The target was a META domain-containing protein from Alphaproteobacteria.

Target sequence: MRLLLLIPALAILGYCKDETVTGHGGADVIWRLAAIDNVPFTADASLWFPEEGVIAGAAPCNRFTARQAAPYPWFHAEAITVGDAACPQLEAEAQFLGTLADMTLVEVIGPVMILSTETGREMVFQAGK

Starting nanobody, numbered sequentially along the chain: QVQLQESGGGLVQAGGSLRLSCAASGSKFITYIMDWDRQAPGKQRELVATIEPTGNTNYADSVKGRFTISRDNAKNTVYLQMNSLKPEDTAVYYCNAERLLAGGESVNYWGQGTQVTVSS

Predicted starting complex, target first:
């Protein structure tokens, strides 16, 4: 393995592949929720992937975090931890987080990210500013 | 593994203005929560202003209406515009980058601080 002796392994593209959505176009974008099941979502909800295995976001009333270790194109928001602030959009927050917890598939297509289930549920996110 | 460098501090007369800058090195700046904190001699460090990845801002009551936090994601830089400065604003101002983890925990990266002194 001459390359390991003469060229730093860093030049070969890092040490581990990120198999999650974070390594497949999800990173470095703030994803704004546009619609659930083709119905526009009017409250503010966003999420992003701060590192491999992690979801962070702003639900309508609270920040939240979750674990996401499924390999692309699979998706699973596990162990959702959310604040307990009350605000007028708590019903929308419950819809957002509850739907997110059910998603099992992800696809990133340029500025669009689509979460879905095998039963046809769908969340459409758009890259934010 | 983020390094933060503050600048723009100095001595200013009451009623004056300063603009602090915080340059961040490293990737994923857009996903960080960015804060300005301050610490006066003999006081506990206090949060002054926050800007979230979404662009939402929050301010301490003592600075609301006088200070403005902003970020430029293309330059990996956060700013604090400080207007109508008072002697009570005298402190070392620190930049902080907060990276959220699963389970609601976070990693915080701090700059070295920049001194702001407001004379009467």
């Amino acid at each position: 393995m001459r390359l390991l002796l003469l060229i730093p392994a860093l030049a070969i593209l890092g040490y581990c592949k990120d198999e999650t959505v974070t390594g497949h176009g999800g990173a470095d974008v703030i994803w704004r929720l546009a619609a659930i099941d083709n119905v526009p979502f009017t409250a503010d909800a966003s999420l992003w992937f701060p590192e491999e295995g992690v979801i962070a976001g702003a639900a309508p009333c609270n920040r939240f975090t979750a674990r996401q270790a499924a390999p692309y194109p699979w998706f699973h928001a596990e162990a959702i931890t959310v604040g307990d602030a009350a605000c007028p959009q708590l019903e929308a927050e419950a819809q957002f987080l509850g739907t997110l917890a059910d998603m099992t598939l992800v696809e990133v297509i340029g500025p669009v990210m689509i979460l879905s289930t095998e039963t046809g549920r769908e969340m459409v996110f758009q890259a934010g500013k | 593994q983020v390094q933060l460098q503050e600048s723009g501090g100095g001595l200013v007369q009451a009623g004056g203005s300063l603009r602090l800058s915080c340059a961040a090195s490293g990737s994923k700046f857009i996903t960080y929560i960015m804060d300005w904190d301050r610490q006066a001699p003999g006081k506990q460090r206090e949060l002054v202003a926050t800007i979230e990845p979404t662009g939402n801002t929050n301010y301490a009551d003592s600075v609301k209406g006088r200070f403005t936090i902003s970020r430029d994601n293309a330059k990996n830089t956060v700013y604090l515009q400080m207007n109508s400065l008072k002697p009570e604003d005298t402190a070392v101002y620190y930049c902080n980058a907060e990276r959220l983890l699963a389970g609601g925990e976070s990693v915080n990266y701090w700059g070295q601080g920049t001194q702001v002194t407001v004379s009467s």

All structures and binding outcomes here were computed, and none was measured in an assay.

The first trial was T31N, in the binder's CDR1. Thr31 lay against the target's Trp48 and Pro50, and its backbone hydrogen-bonded to Trp48. The result was a large predicted loss, so the starting design remained the template. The variant could not be placed on the target with confidence. Threonine's compact, branched side chain may suit this aromatic surface better than a polar amide does.

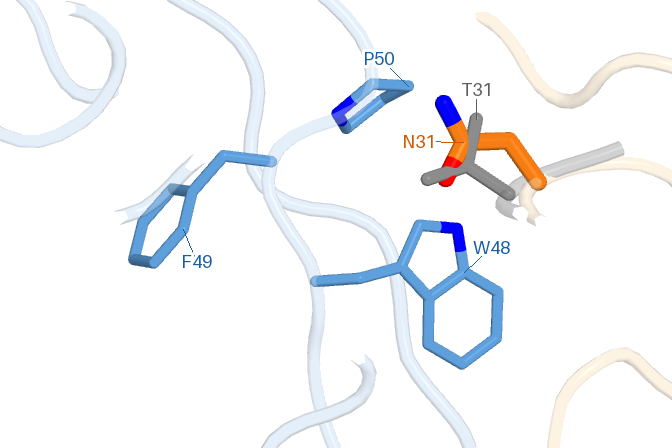
T31N beside target Trp48, Phe49 and Pro50, with the old side chain gray, the new one orange and the target's residues blue. Here and below, any dashes link polar atoms that lie close in one sampled model; the text follows the consensus of the predictions, so the two can differ.

Next came K28H/P53W. In CDR1, Lys28 hydrogen-bonded to the backbone of target Pro50, while Pro53 in CDR2 rested on target Ile30 and Trp48. This pair brought a large predicted loss and left no reliable binding arrangement. Tryptophan may have been too bulky for proline's place, although the two changes could not be judged separately.

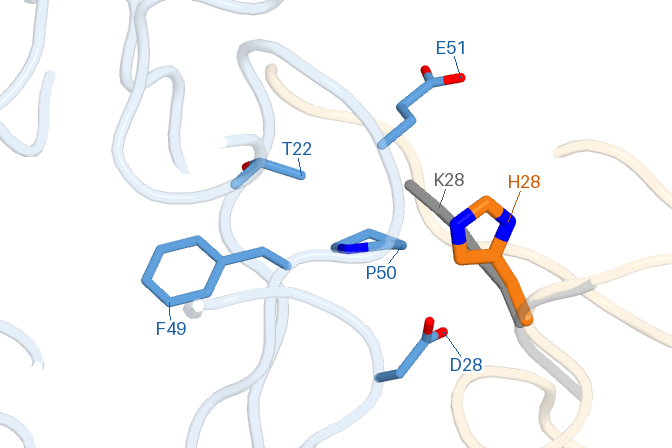
K28H near target Asp28, Pro50 and Glu51, with the variant laid onto the earlier design's pose.

E52Q altered a CDR2 glutamate that formed a salt bridge with Arg63, on a strand of the target. A large predicted loss followed, with no dependable model of the complex. Glutamine is nearly the same size as glutamate but is neutral, which suggests that the negative charge facing Arg63 mattered.

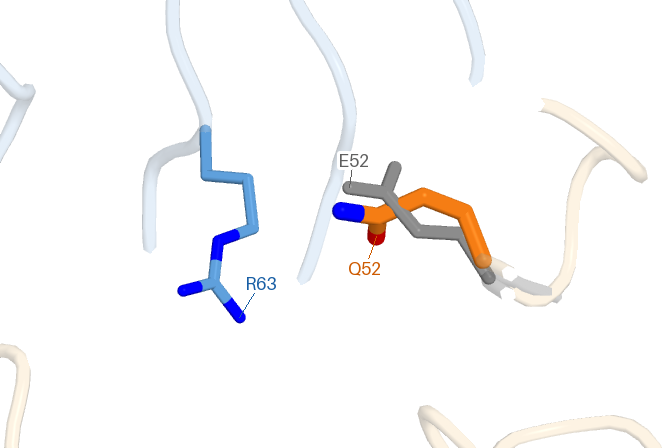
E52Q beside target Arg63.

K28G/N56R removed the lysine that bonded to the backbone of target Pro50 and replaced a CDR2 asparagine that had no consistent partner. Together they gave a predicted gain and became the template. Gly28 only grazed target Asp28, while Arg56 hydrogen-bonded to the backbone of Ala59 in a target loop. Arginine's reach may have helped, but neither change was tried alone. The lysine's bond, at least, appeared dispensable in this combination.

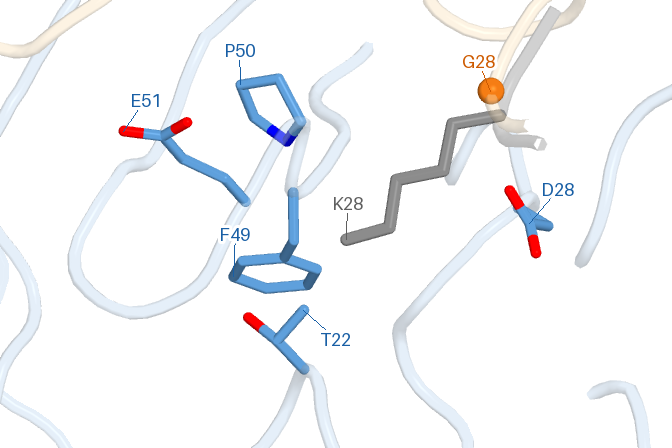
K28G near target Asp28, Phe49, Pro50 and Glu51.

In T31I/G103N, the threonine being replaced sat on target Trp48 and bonded to it through the backbone, and Gly103 in CDR3 made a backbone hydrogen bond to target Thr65. The outcome was a predicted loss. Ile31 kept the Trp48 contacts and also met target Asp28 and Pro50. Asn103 hardly reached Thr65, though the binder's Ala102 picked up a backbone bond there and touched target Val54. With contacts both made and broken, the cause was unclear.

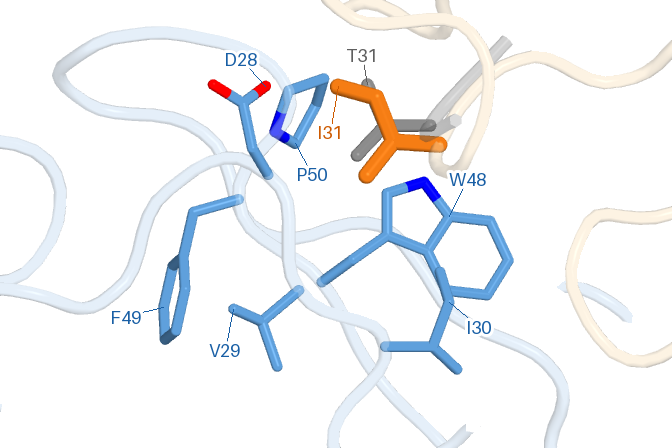
T31I among target Asp28, Ile30, Trp48 and Pro50.

T54L/L101F enlarged two lightly engaged residues. Thr54 in CDR2 skimmed target Ile30, Arg32, Ser46, Trp48 and Ala58, and Leu101 in CDR3 brushed target Glu51, Val54 and Thr65. This amounted to a predicted loss. Leu54 pressed against target Ile30, Arg32 and Gly128, while Phe101 met Glu51 and made a backbone bond to Thr65. Elsewhere, the binder's Thr50 hydrogen-bonded to target Arg63, but its Glu52 lost the salt bridge there. The added bulk may have shifted the binder at the expense of that charge pair.

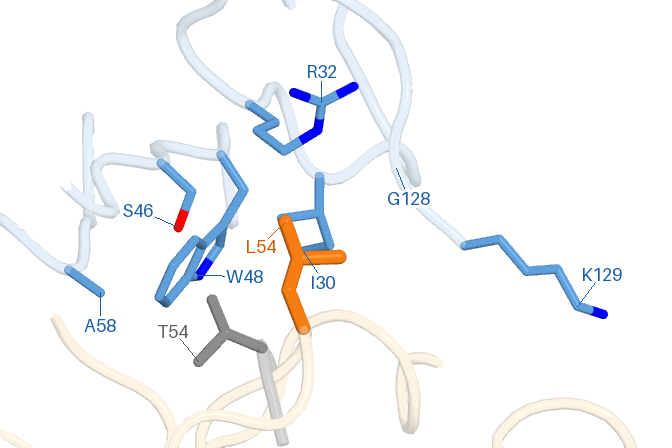
T54L among target Ile30, Arg32, Ser46 and Gly128.

T54D/G103Y returned to the loosely touching Thr54, this time along with the glycine whose backbone bonded to target Thr65. The pair produced a predicted gain and was carried forward as the template. Asp54 hydrogen-bonded to target Ser46 and, through its backbone, to Arg32. Tyr103 lay against target Arg67 and Ala79. The binder's Arg56 also added a bond to the backbone of target Asp44 and contact with Ala58. A short polar group plausibly suited Ser46, and an aromatic ring can lie well along an arginine, so either change could have contributed.

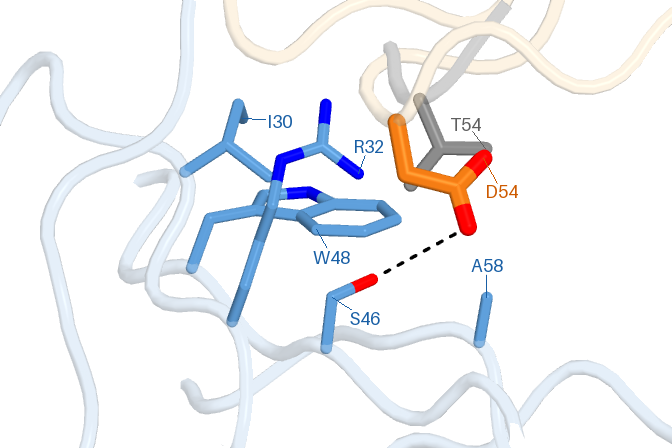
T54D beside target Ile30, Arg32, Ser46 and Ala58.

I30F/G104T followed. The binder's Ile30, in CDR1, touched Asp28 and Ile30 of the target, and Gly104 in CDR3 made a backbone hydrogen bond to target Thr65. The predicted loss was large, and no trustworthy complex emerged. The ring may have crowded the CDR1 contact, or a branched side chain may have strained CDR3.

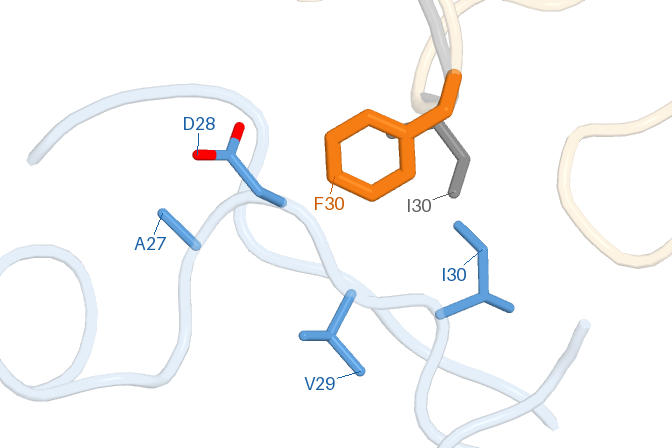
I30F near target Ala27, Asp28, Val29 and Ile30.

E52D/Y103P shortened the acid paired with target Arg63 and replaced the tyrosine resting on target Arg67 and Ala79. It came out as a predicted loss. Asp52 preserved the salt bridge, but Pro103 touched target Thr81 instead of the tyrosine's partners. The binder also lost a second bridge to Arg63, made by Glu98, along with the contacts of Arg56 with target Ala58 and Leu100 with target Ala56. Since the acid at 52 still found its partner, the proline was the likelier cause, perhaps by reshaping CDR3.

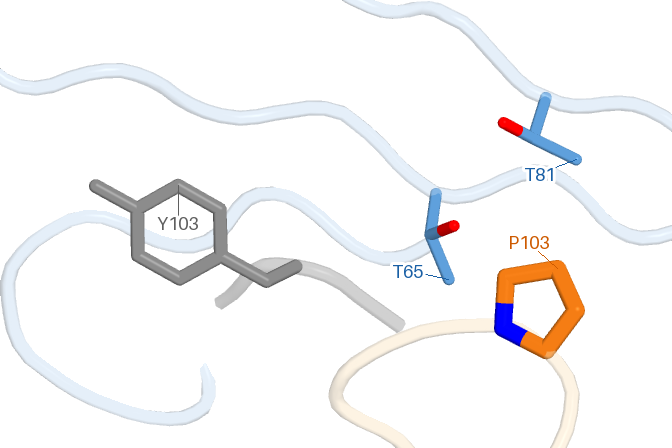
Y103P near target Thr65 and Thr81, with the old binder laid onto the new pose.

P53F/D54Q changed two neighbors in CDR2: the proline on target Ile30 and Trp48, and the aspartate bonded to target Arg32 and Ser46. Here there was a large predicted loss, and the binder's placement became uncertain. Both replacements were larger, so crowding against the target's strands was a possible reason.

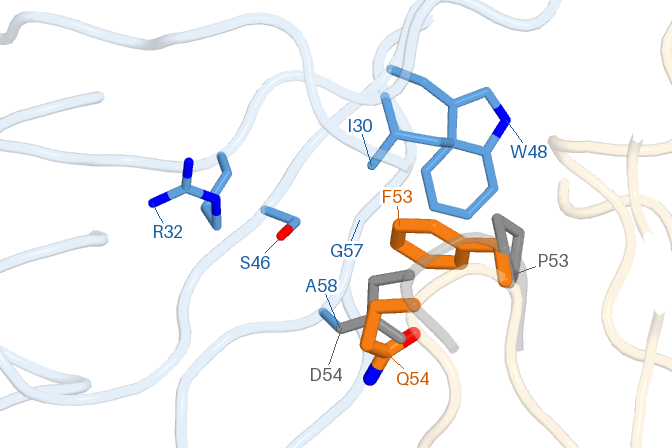
P53F/D54Q facing target Ile30, Arg32, Ser46 and Trp48.

In CDR3, L100M/G104D replaced the leucine lying on target Ala56 and Thr65 and the glycine bonded to Thr65. These changes led to a predicted loss. Met100 kept the leucine's partners and reached target Arg63, while Asp104 kept the backbone bond and touched target Thr81. The binder's Tyr103 even gained a hydrogen bond to target Arg67. The contacts did not explain the result, though methionine's flexibility or the removal of glycine might carry a cost.

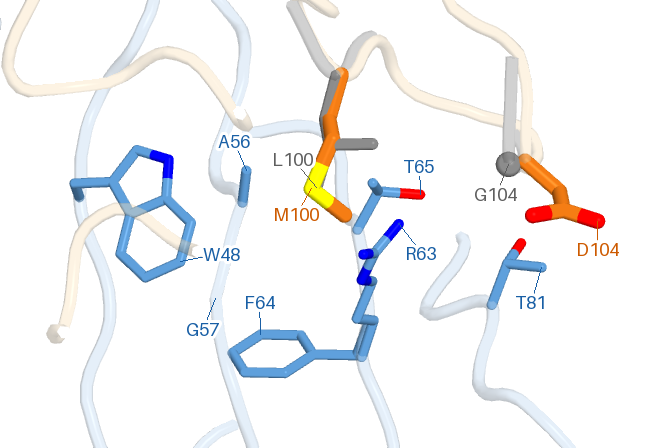
L100M/G104D near target Ala56, Arg63, Thr65 and Thr81.

D54N swapped the aspartate bonded to target Arg32 and Ser46 for its neutral counterpart. Predicted binding was essentially unchanged, and the template kept aspartate. Asn54 retained the backbone bond to Arg32 but not the bond to Ser46, and the binder's Thr31 and Arg56 lost contact with target Pro50 and Ala58, respectively. Neither the charge nor the Ser46 bond seemed essential, so a short polar side chain may be enough here.

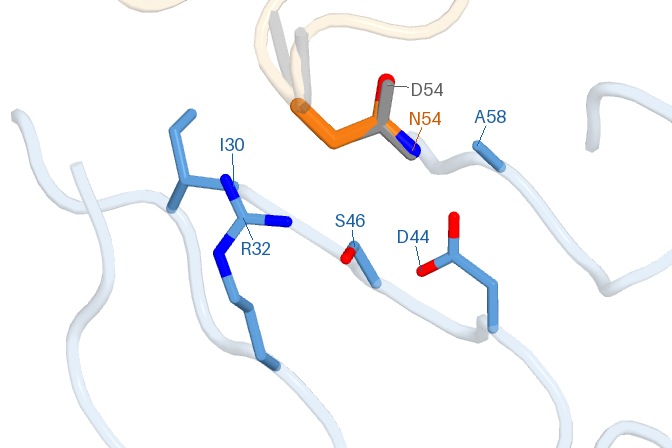
D54N beside target Arg32, Asp44, Ser46 and Ala58.

P53F was then tried alone, replacing the proline seated on target Ile30 and Trp48. It caused a large predicted loss, again without a credible bound arrangement. Phenylalanine was therefore sufficient to account for the earlier P53F/D54Q result, leaving the glutamine's effect unknown. Proline probably supplied a close fit, a loop shape, or both, that an aromatic residue could not reproduce.

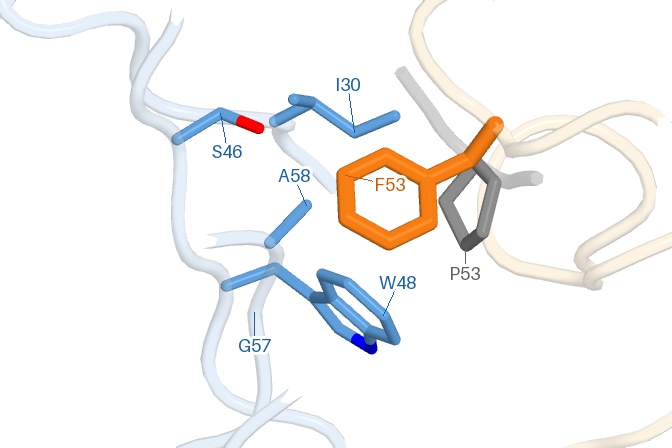
P53F facing target Ile30, Ser46, Trp48 and Ala58.

R99K exchanged one positive residue for another in CDR3, where Arg99 formed a salt bridge with Glu51 in a target loop. This single change yielded a predicted gain and entered the template. Lys99 kept the bridge and also settled against target Pro50 and Glu51. The binder's Leu101 gained contact with Glu51, although its Thr31 drew away from Pro50. The slimmer lysine probably fitted this loop more closely while supplying the same charge.

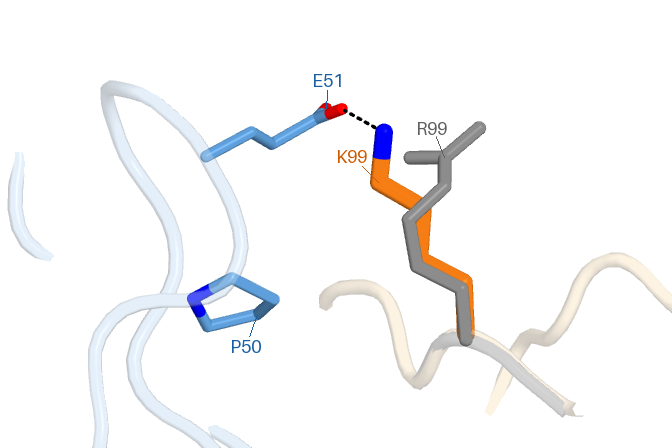
R99K beside target Pro50 and Glu51.

P53D/D54E put an acid in place of the proline on target Ile30 and Trp48, and lengthened the aspartate bonded to target Arg32 and Ser46. A large predicted loss resulted, with no convincing docking. Aspartate is small, so bulk alone was unlikely to explain the losses at 53. Removing proline's rigid, nonpolar ring fitted them all, though Glu54 may have contributed here.

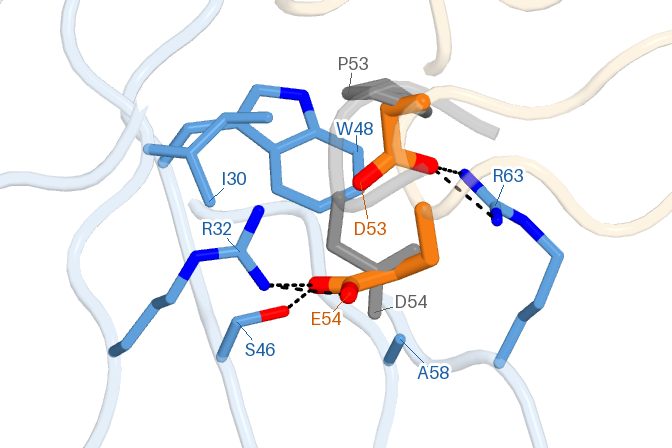
P53D/D54E facing target Ile30, Arg32, Ser46 and Trp48.

L101A/Y103D trimmed two CDR3 side chains. Leu101 touched target Glu51 and made a backbone bond to Thr65, and Tyr103 covered target Arg67 and Ala79. The combination registered a predicted loss. Ala101 made only faint contact with target Val54 and Thr65, and Asp103 scarcely touched Thr65, although the binder's Ala102 gained contact with Val54. The aspartate formed no salt bridge with Arg67, and the reduced packing at both positions was the likely cost.

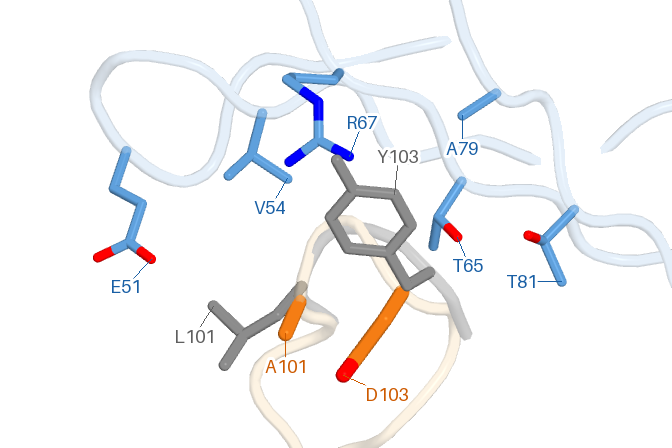
L101A/Y103D near target Glu51, Val54, Thr65, Arg67 and Ala79.

T50D/E52D concerned two CDR2 residues facing target Arg63: Thr50, which just reached it, and Glu52, which formed a salt bridge with it. There was no appreciable predicted gain or loss, and the template stayed as it was. Both aspartates bridged to Arg63, but the binder's Glu98 lost its own bridge, and Lys99 no longer packed against target Glu51. The arginine appeared to have traded one acidic partner for another.

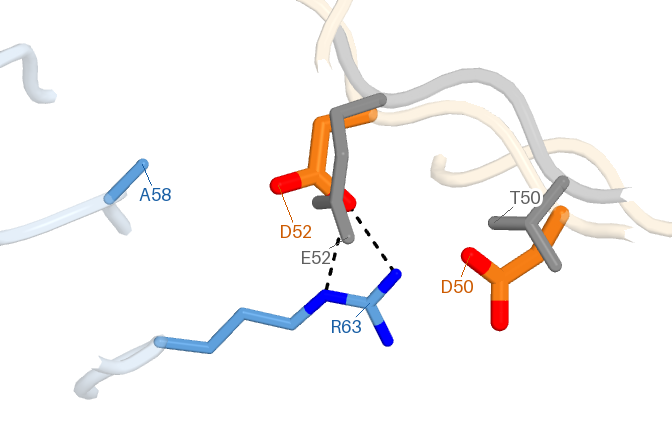
T50D/E52D beside target Ala58 and Arg63.

The best design overall carried K28G/T54D/N56R/R99K/G103Y. It showed a large predicted gain over the start, and its interface was modelled with confidence.

Final sequence: QVQLQESGGGLVQAGGSLRLSCAASGSGFITYIMDWDRQAPGKQRELVATIEPDGRTNYADSVKGRFTISRDNAKNTVYLQMNSLKPEDTAVYYCNAEKLLAYGESVNYWGQGTQVTVSS

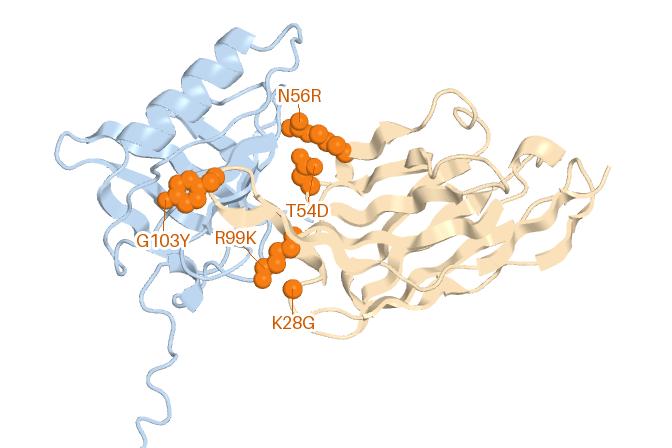
The whole final complex, with the target pale blue, the binder pale orange and the side chains that differ from the start as orange spheres.

Against this target, the predictions favor a close fit over its Ile30 and Trp48, supplied by the binder's Ile30, Thr31 and Pro53. Proline at 53 and threonine at 31 look especially worth keeping, since a single replacement at either gave a large predicted loss. They also favor an acid at binder position 52 facing target Arg63, supported by Glu98, and lysine over arginine at 99 facing target Pro50 and Glu51.

Around that core, they favor a short polar residue at binder position 54, either aspartate or asparagine, and a long hydrogen-bond donor such as Arg56 reaching the target's loop backbones. In CDR3, the preferred arrangement had Leu100, Leu101 and Gly104 along target Thr65, with an aromatic Tyr103 on target Arg67 and Ala79. The evidence for Ile30, Arg56 and these CDR3 residues came only from paired changes and is less certain.

The predictions argue against neutralizing position 52, putting aromatic or acidic residues at 53, and trimming 101 and 103 together. An extra acid beside target Arg63 offered no predicted advantage, and added contacts did not by themselves make a design better.